The surface that the binder covers is a mostly nonpolar patch on a bacterial protein, the thioredoxin-like fold domain-containing protein. One target helix supplies leucine and methionine side chains, and a neighboring loop adds exposed backbone, a positive charge and more nonpolar groups. Everything said here about structure, ranking and binding comes from computer prediction; nothing has been measured.

Target sequence: MKIQVLGPGCARCKQLTANAQKAVMELDLDATVEKVEDLHEMMKYRVLSTPALVVDGTVKSLGRVLTPEAIKDLLRA

Starting binder, 71 residues: PGPGYLPEEKYSEESRDRILAMMERILNNVERAEELIREFRRLWRENFPDASEASLEAHVRMLEDAVERLR

Predicted structure:
């Protein structure tokens, strides 16, 4: 499972990254969490709101800092 | 909502596509970036009339930073 946080590296992007890492740890998932900060790379997902959460190439959230619990619920679905 | 926020669900796929295409054009024509960013601001306001000015400025800043890295 690959989890990507899209955004220019602002405080909200950093918080979403940390929340995703916590969710992965609490669910004991074999998943990676990476940041995508390059504008060209972000544009291939056709998103305009940051931070964005992408799971296995599918955009799951736009412009929000999801809590670890919200991310866990999203990953269980 | 933060400076990068845009309620994308309110706007058409065509409006979003026009903005994304203009962003790509800017990054492919960095020598004309200042001119093209002026067009981007106009296009943004036409396609996202309810979006905050903070959202526009955040996207302009991202474009300016990317252009500088490519020059």
């Amino acid at each position: 499972m690959k989890i990507q946080v899209l955004g220019p590296g602002c405080a909200r992007c950093k918080q979403l990254t940390a929340n995703a890492q916590k969710a992965v740890m609490e669910l004991d998932l074999d998943a990676t969490v990476e940041k995508v900060e390059d504008l060209h790379e972000m544009m291939k997902y056709r998103v305009l709101s940051t931070p964005a959460l992408v799971v296995d190439g599918t955009v799951k959230s736009l412009g929000r800092v999801l809590t670890p619990e919200a991310i866990k619920d999203l990953l269980r679905a | 909502p933060g400076p990068g926020y845009l309620p994308e669900e309110k706007y058409s796929e065509e409006s979003r596509d026009r903005i994304l295409a203009m962003m790509e054009r800017i990054l492919n024509n960095v020598e004309r970036a200042e001119e093209l960013i002026r067009e981007f601001r106009r296009l943004w306001r036409e396609n996202f009339p309810d979006a905050s000015e903070a959202s526009l400025e955040a996207h302009v800043r991202m474009l300016e930073d990317a252009v500088e890295r490519l020059r």

On the target, Leu39, Met42 and Met43 lie in the helix, Arg46 to Thr50 form the central loop, and Pro8, Leu62 and Gly63 sit at the edges. The binder approaches with three segments. Its N-terminal loop places Tyr5 against Gly63, Leu6 against Leu48, and Glu8 over Val47 to Ser49 and Leu62. Its first helix sets Ile19, Leu20, Met23 and Leu27 along the target's helix and loop, while Asp17 forms a salt bridge with Arg46. Its third helix adds His59, Met62, Leu63 and Ala66. Phe48, in a loop between helices, also touches Leu48. This design is the first baseline.

The first mutant, E8D/F48A, shortens an acid in the N-terminal loop and trims an aromatic ring in a later loop. It ranks about level with the baseline, which stays in place. Glu8 contacts Val47, Leu48, Ser49 and Leu62 and hydrogen-bonds to the backbone of Leu48 and Ser49; Asp8 keeps only Leu62 and a hydrogen bond to Ser49. Ala48 loses the contact with Leu48. The whole pose shifts, and binder Leu6 gains Ser61 and Leu62, which may offset the losses.

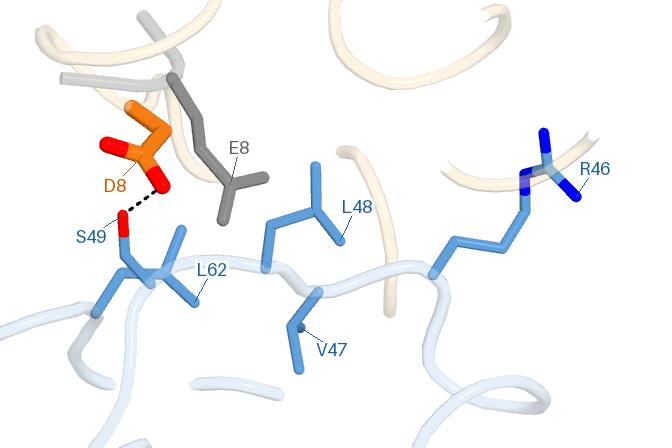
E8D beside target residues Arg46, Val47, Leu48, Ser49 and Leu62, with the old side chain in gray, the new one in orange and the target in blue. Here and below, any dashes link polar atoms that lie close in one sampled model; some don't hold up in repeat predictions, and the text doesn't count them.

The mutant L20H/A66G changes the middle of helix 1 and the far end of helix 3. It ranks worse than the baseline and is not carried forward. Leu20 lies against Arg46 and Leu48, and Ala66 touches Leu39. The prediction does not settle where His20 or Gly66 sits, so no new contacts can be read. One likely factor is that histidine is more polar than leucine and suits a nonpolar neighbor less well, though the two mutations are not separated.

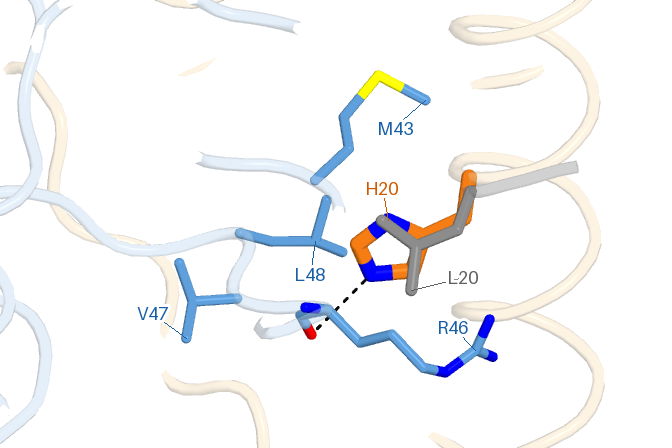
L20H beside target residues Met43, Arg46, Val47 and Leu48.

With E8F/E24S, an aromatic ring replaces the acid at position 8 and a small polar group replaces the one at position 24 of helix 1. The pair is predicted to diminish binding, so the baseline stands. Glu8 hydrogen-bonds to the target loop's backbone, whereas Glu24 makes only marginal contact with His40 and Met43. Neither new side chain is placed reliably. Phenylalanine's side chain cannot form the hydrogen bonds that Glu8 makes, which probably contributes.

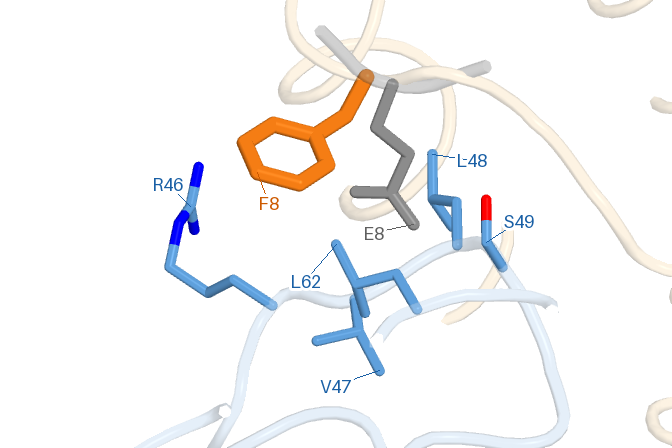
E8F beside target residues Arg46, Val47, Leu48, Ser49 and Leu62.

The mutant Y5F/L27F removes a hydroxyl from the N-terminal loop and puts a ring near the end of helix 1. Its rank is essentially that of the baseline, which does not change. Phe5 still rests on Gly63, as Tyr5 does. Phe27 keeps Leu39 and His40 and adds Met43. Elsewhere, Arg16 gives up its hydrogen bond to the backbone of Arg46 and Ala66 leaves Leu39, while Met23 gains Leu48. These gains and losses plausibly cancel.

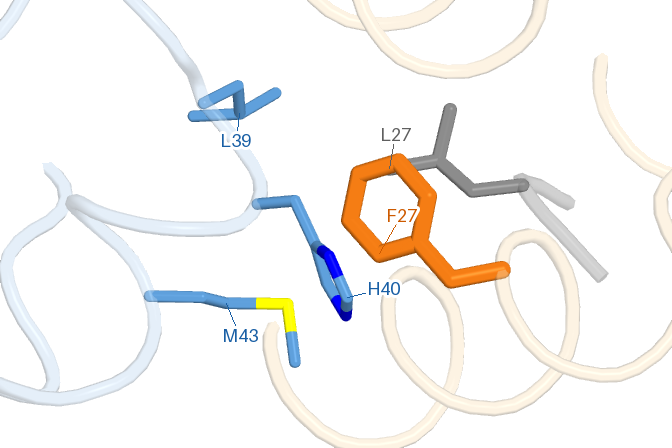
L27F beside target residues Leu39, His40 and Met43.

In D17Y/H59I, a tyrosine replaces the acid on helix 1 and an isoleucine replaces the histidine on helix 3. This mutant ranks worse, and the baseline is kept. Asp17 pairs with the positive charge of Arg46, and His59 hydrogen-bonds to the backbone of Leu48. Although the new side chains have no dependable positions, neither can replace what is removed: tyrosine carries no negative charge to pair with arginine, and isoleucine's side chain cannot hydrogen-bond. The share of each mutation remains unknown.

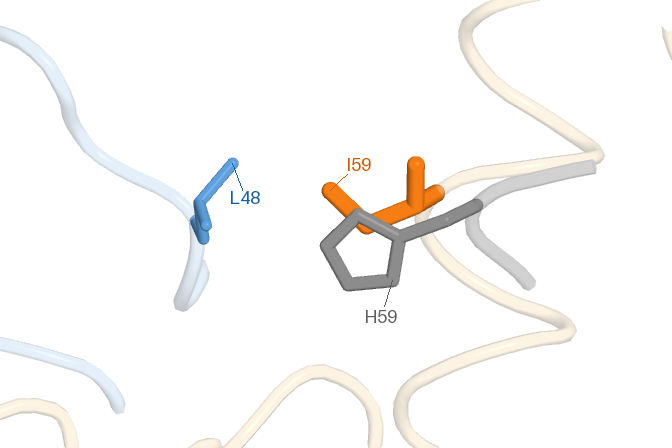
H59I beside target residue Leu48.

The mutant L27S/H59L places a small polar residue near the end of helix 1 and a nonpolar one on helix 3. It is expected to hurt binding and is set aside. Leu27 covers Leu39 and His40, while His59 bonds to the backbone of Leu48. The modelled positions of Ser27 and Leu59 are too uncertain to interpret. Serine offers less nonpolar surface and leucine no side-chain hydrogen bond, so either mutation could contribute.

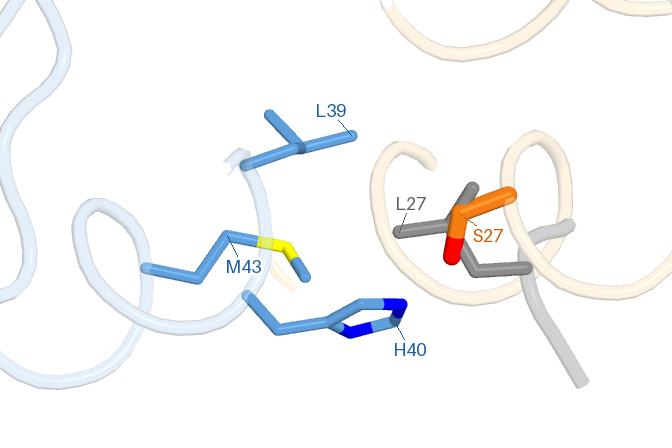
L27S beside target residues Leu39, His40 and Met43.

Y5F/L20N again removes the hydroxyl at position 5, this time alongside an asparagine in the middle of helix 1. The mutant ranks worse than the baseline, which remains the reference. Tyr5 contacts Gly63, and Leu20 contacts Arg46 and Leu48; no trustworthy placement is available for either replacement. Asparagine is polar and smaller than phenylalanine or tyrosine, and it brings less nonpolar surface than leucine to Leu48, a plausible part of the decline.

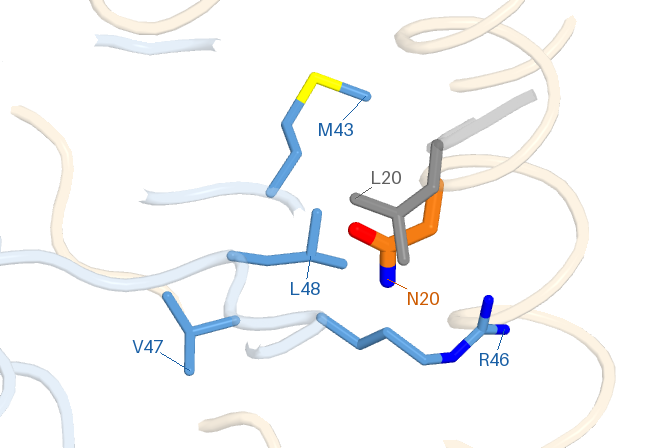
L20N beside target residues Met43, Arg46, Val47 and Leu48.

The mutant L6I/L20P reshapes a nonpolar side chain in the N-terminal loop and introduces proline within helix 1. It ranks far worse, leaving the baseline as it is. Leu6 touches Leu48 and makes a backbone hydrogen bond to Ser49, while Leu20 lies on Arg46 and Leu48. Neither replacement has a pose worth reading closely. Proline tends to disrupt the middle of a helix, so L20P is the likelier source of the large loss, although L6I is not tested alone.

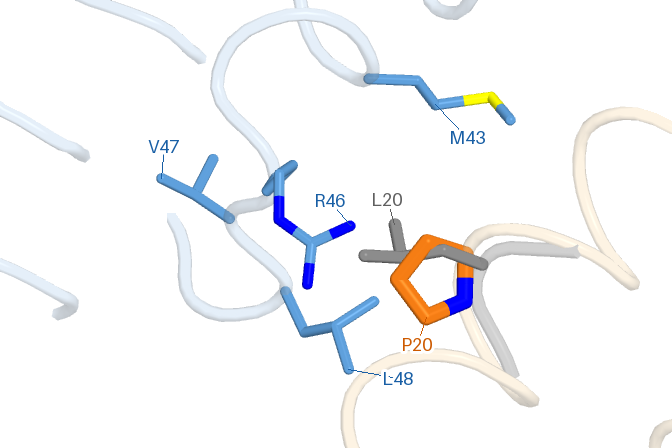
L20P, laid onto the earlier design's pose, beside target residues Met43, Arg46, Val47 and Leu48.

In L6F/E8Q, a ring replaces leucine in the N-terminal loop, and a neutral amide replaces the acid two positions along. The mutant is predicted to boost binding and becomes the new baseline. Phe6 retains both the contact with Leu48 and the backbone hydrogen bond to Ser49. Gln8 hydrogen-bonds to the backbone of Arg46, Leu48 and Ser49, reaching one residue further than Glu8, and its own backbone also bonds to Ser49. The wider set of hydrogen bonds may explain the gain, even though Gly4 and Arg16 each lose one. The two mutations are not separated.

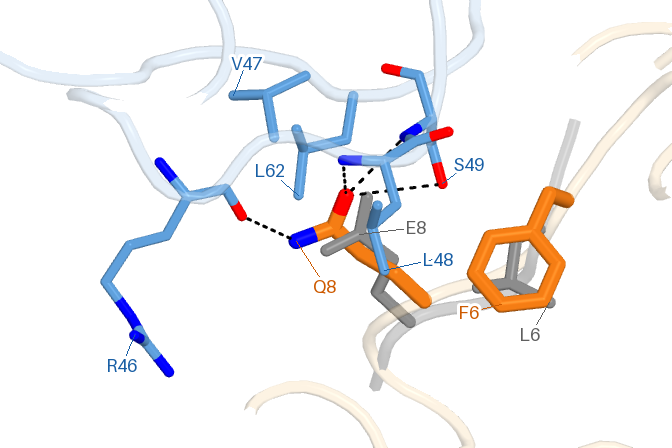
L6F and E8Q beside target residues Arg46, Val47, Leu48, Ser49 and Leu62.

M23L is a single mutation in helix 1, exchanging one nonpolar side chain for another. It ranks worse than the baseline carrying Phe6 and Gln8, which is retained. Met23 touches Leu39, Met43 and Leu48; Leu23 keeps only Met43. Because nothing else changes, the loss belongs to this mutation. Leucine's shorter side chain probably covers less of this nonpolar patch.

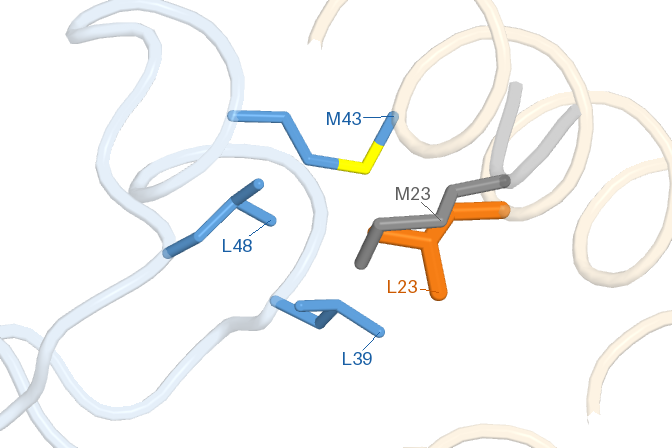
M23L beside target residues Leu39, Met43 and Leu48.

The mutant M23A/E24F shortens one helix 1 side chain and puts a ring in place of the acid next to it. It ranks far worse, and the baseline holds. Met23 spans Leu39, Met43 and Leu48, while Glu24 hydrogen-bonds to His40 and touches Met43. The mutant's side chains cannot be located with assurance. Alanine is much smaller than methionine, so lost nonpolar contact is a reasonable partial explanation, with the effect of E24F unresolved.

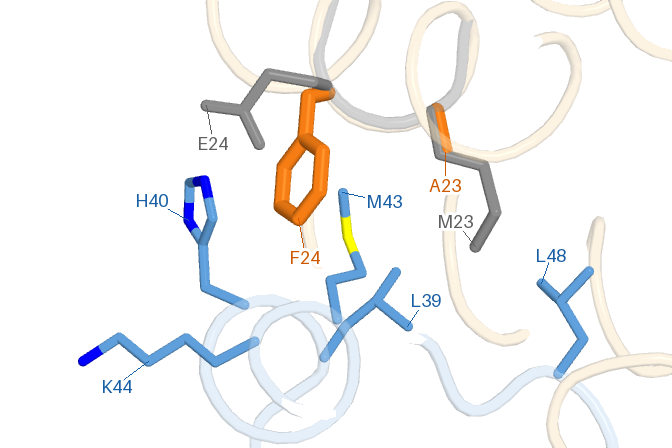
M23A and E24F, laid onto the earlier design's pose, beside target residues Leu39, His40, Met43, Lys44 and Leu48.

L20F/A58Q puts a ring in the middle of helix 1 and a longer polar side chain on helix 3. This mutant ranks better and takes over as the baseline. Leu20 contacts Met43, Arg46 and Leu48; Phe20 keeps all three and adds Val47. Ala58 has no lasting contact with the target, whereas Gln58 hydrogen-bonds to Thr50. Met62 also gains Met42, while Arg16 leaves Leu48. Both the larger nonpolar surface and the new hydrogen bond could help, and the pair does not show which matters more.

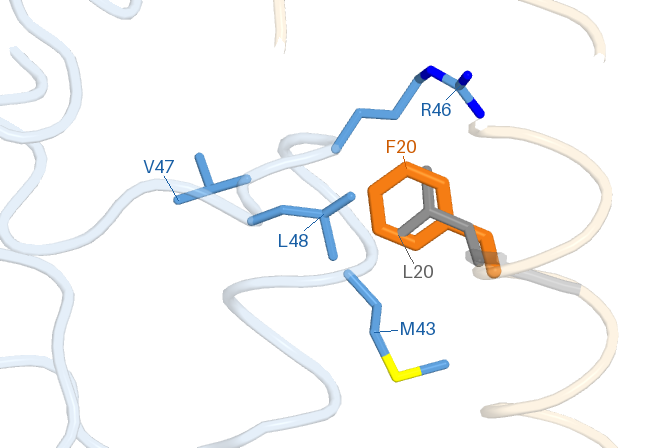
L20F beside target residues Met43, Arg46, Val47 and Leu48.

The mutant Q8E/F20L restores the starting residues at two positions, one in the N-terminal loop and one in helix 1. It is predicted to diminish binding strongly, so the baseline keeps Gln8 and Phe20. Glu8 still bonds to Leu48 and Ser49 but loses the hydrogen bond to the backbone of Arg46 and its own backbone bond to Ser49. Leu20 lacks the contacts with Met43 and Val47. Fewer hydrogen bonds and less nonpolar cover both fit the result, without dividing it between the mutations.

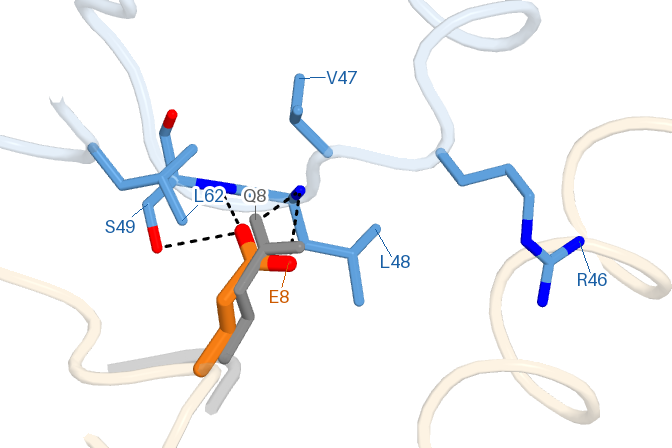
Q8E beside target residues Arg46, Val47, Leu48, Ser49 and Leu62.

H59L, now alone, replaces the helix 3 histidine with leucine. It ranks worse, and the baseline is unchanged. His59 both touches Leu48 and hydrogen-bonds to its backbone; Leu59 has only marginal contact with that residue. With no second mutation to share the effect, the loss can be assigned to position 59. The missing side-chain hydrogen bond is the simplest explanation.

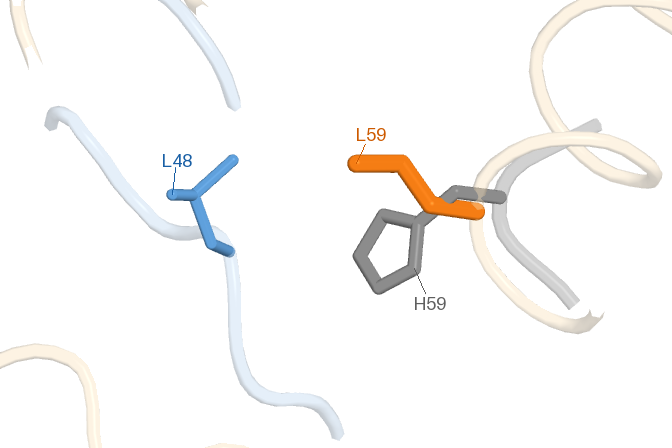
H59L beside target residue Leu48.

In F20L/M62V, smaller nonpolar side chains replace larger ones on helices 1 and 3. The mutant ranks far worse than the baseline, which stays. Leu20 keeps Met43, Arg46 and Leu48 but not Val47. Val62 stays on Pro8 and exchanges Met42 for Leu39. Gln58 also loses its hydrogen bond to Thr50, and His59 and Leu63 each lose a nonpolar contact. Reduced side-chain size may underlie the change, though the two positions cannot be judged separately.

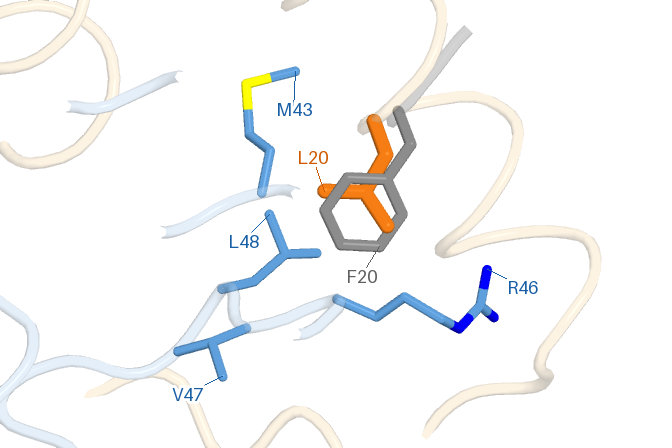
F20L beside target residues Met43, Arg46, Val47 and Leu48.

F20I tests position 20 by itself, with a branched side chain in place of the ring. It is expected to hurt, and Phe20 remains in the baseline. Ile20 still meets Met43, Arg46 and Leu48 but misses Val47; Glu9 also loses Leu62, while Arg16 gains Leu48. This single mutation shows that nonpolar character alone does not match phenylalanine here. The ring's larger surface is a likely reason.

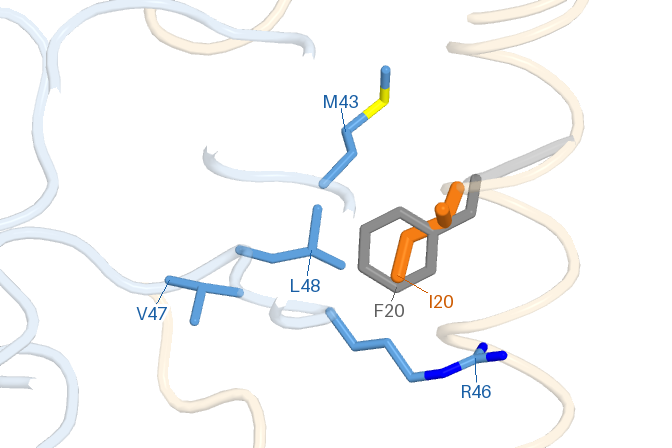
F20I beside target residues Met43, Arg46, Val47 and Leu48.

The mutant E13K/F20Y reverses a charge early in helix 1 and adds a hydroxyl to the ring at position 20. It ranks far worse, so neither mutation is kept. Glu13 sits only marginally near Arg46, and Lys13 has no stable contact. Tyr20 gains a hydrogen bond to the backbone of Arg46 but loses Met43 and Val47, and Gln58 loses Thr50. Placing a positive lysine near Arg46 may be unfavorable, but the contribution of the tyrosine cannot be separated from it.

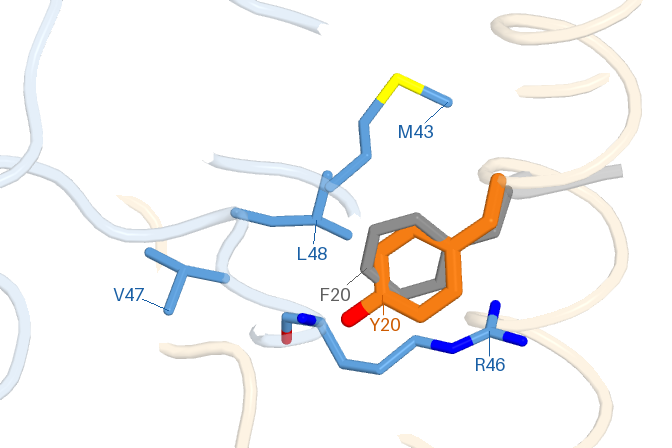
F20Y beside target residues Met43, Arg46, Val47 and Leu48.

P1G changes the first residue of the binder's N-terminal loop from proline to glycine. It ranks better and becomes the baseline. Neither Pro1 nor Gly1 has a steady contact with the target, and no contact changes elsewhere. The interface therefore offers no explanation. Glycine makes the chain end more flexible, but whether that matters here is unknown.

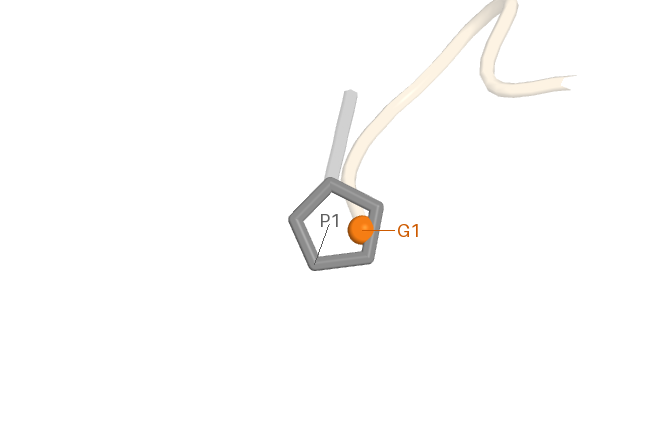
P1G at the binder's N-terminus, with no target residue close enough to be drawn.

The mutant Q8E/I19F returns the acid to the N-terminal loop and puts a ring on helix 1. It ranks far worse than the baseline with Gly1, which is kept. Glu8 loses the hydrogen bond to the backbone of Arg46, the backbone bond to Ser49, and its contact with Leu62. Phe19 touches Leu48, just as Ile19 does. Tyr5, Glu9 and Met23 each lose a contact as well. The weaker hydrogen bonding at position 8 offers a partial reason, while I19F remains untested alone.

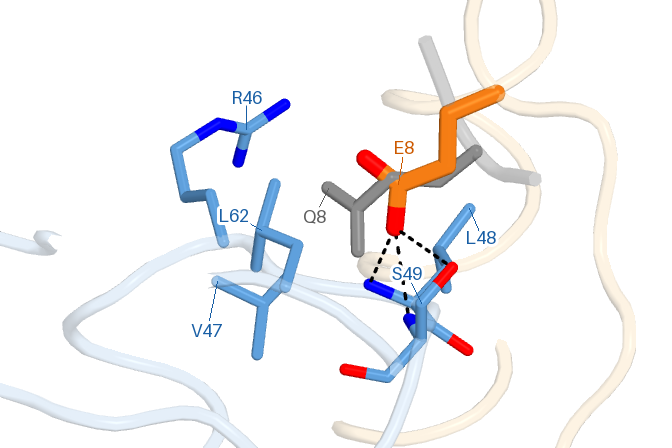
Q8E beside target residues Arg46, Val47, Leu48, Ser49 and Leu62.

The overall best design is therefore the last baseline, which carries P1G/L6F/E8Q/L20F/A58Q and ranks far better than the start.

Final binder: GGPGYFPQEKYSEESRDRIFAMMERILNNVERAEELIREFRRLWRENFPDASEASLEQHVRMLEDAVERLR

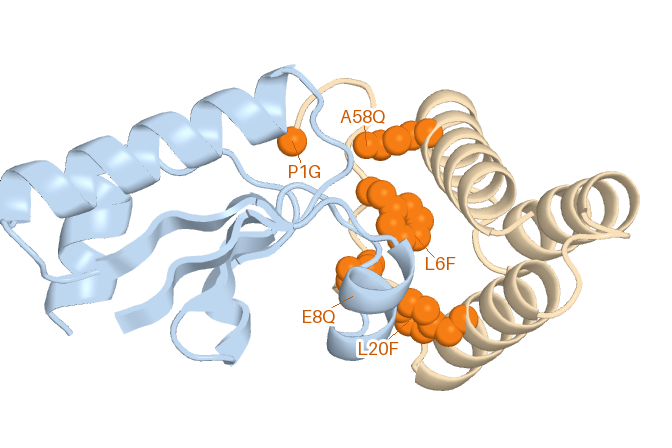
The whole final complex, with the target in pale blue, the binder in pale orange and the side chains that differ from the start as orange spheres.

For this target, the predictions favor a binder that combines nonpolar cover over Leu39, Met43 and Leu48 with hydrogen bonds to the loop from Arg46 to Thr50. Position 20 carries much of the nonpolar contact and favors phenylalanine: isoleucine alone ranks worse, and leucine and tyrosine rank far worse in combination with other mutations. Position 23 favors a long, flexible methionine over leucine. Position 59 needs a side chain that can hydrogen-bond to the backbone of Leu48, as histidine does; leucine alone ranks worse.

Position 8 appears to favor a neutral side chain rich in hydrogen bonds. Glutamine arrives in a better-ranking pair, and both returns to glutamate rank far worse, but always alongside another mutation. Phe6 and Gln58 also belong to better-ranking pairs, so their separate value is uncertain. Asp17 suits the positive charge of Arg46, although its replacement is tested only together with a change at position 59.

The patterns to avoid are polar residues or proline at position 20, smaller side chains at position 23, and loss of the hydrogen bond at position 59. The evidence against polar residues and proline at position 20 comes from paired mutations, so it is suggestive rather than isolated. The benefit of Gly1 is predicted for a single mutation, but it has no visible basis in the interface and offers no general rule about contact.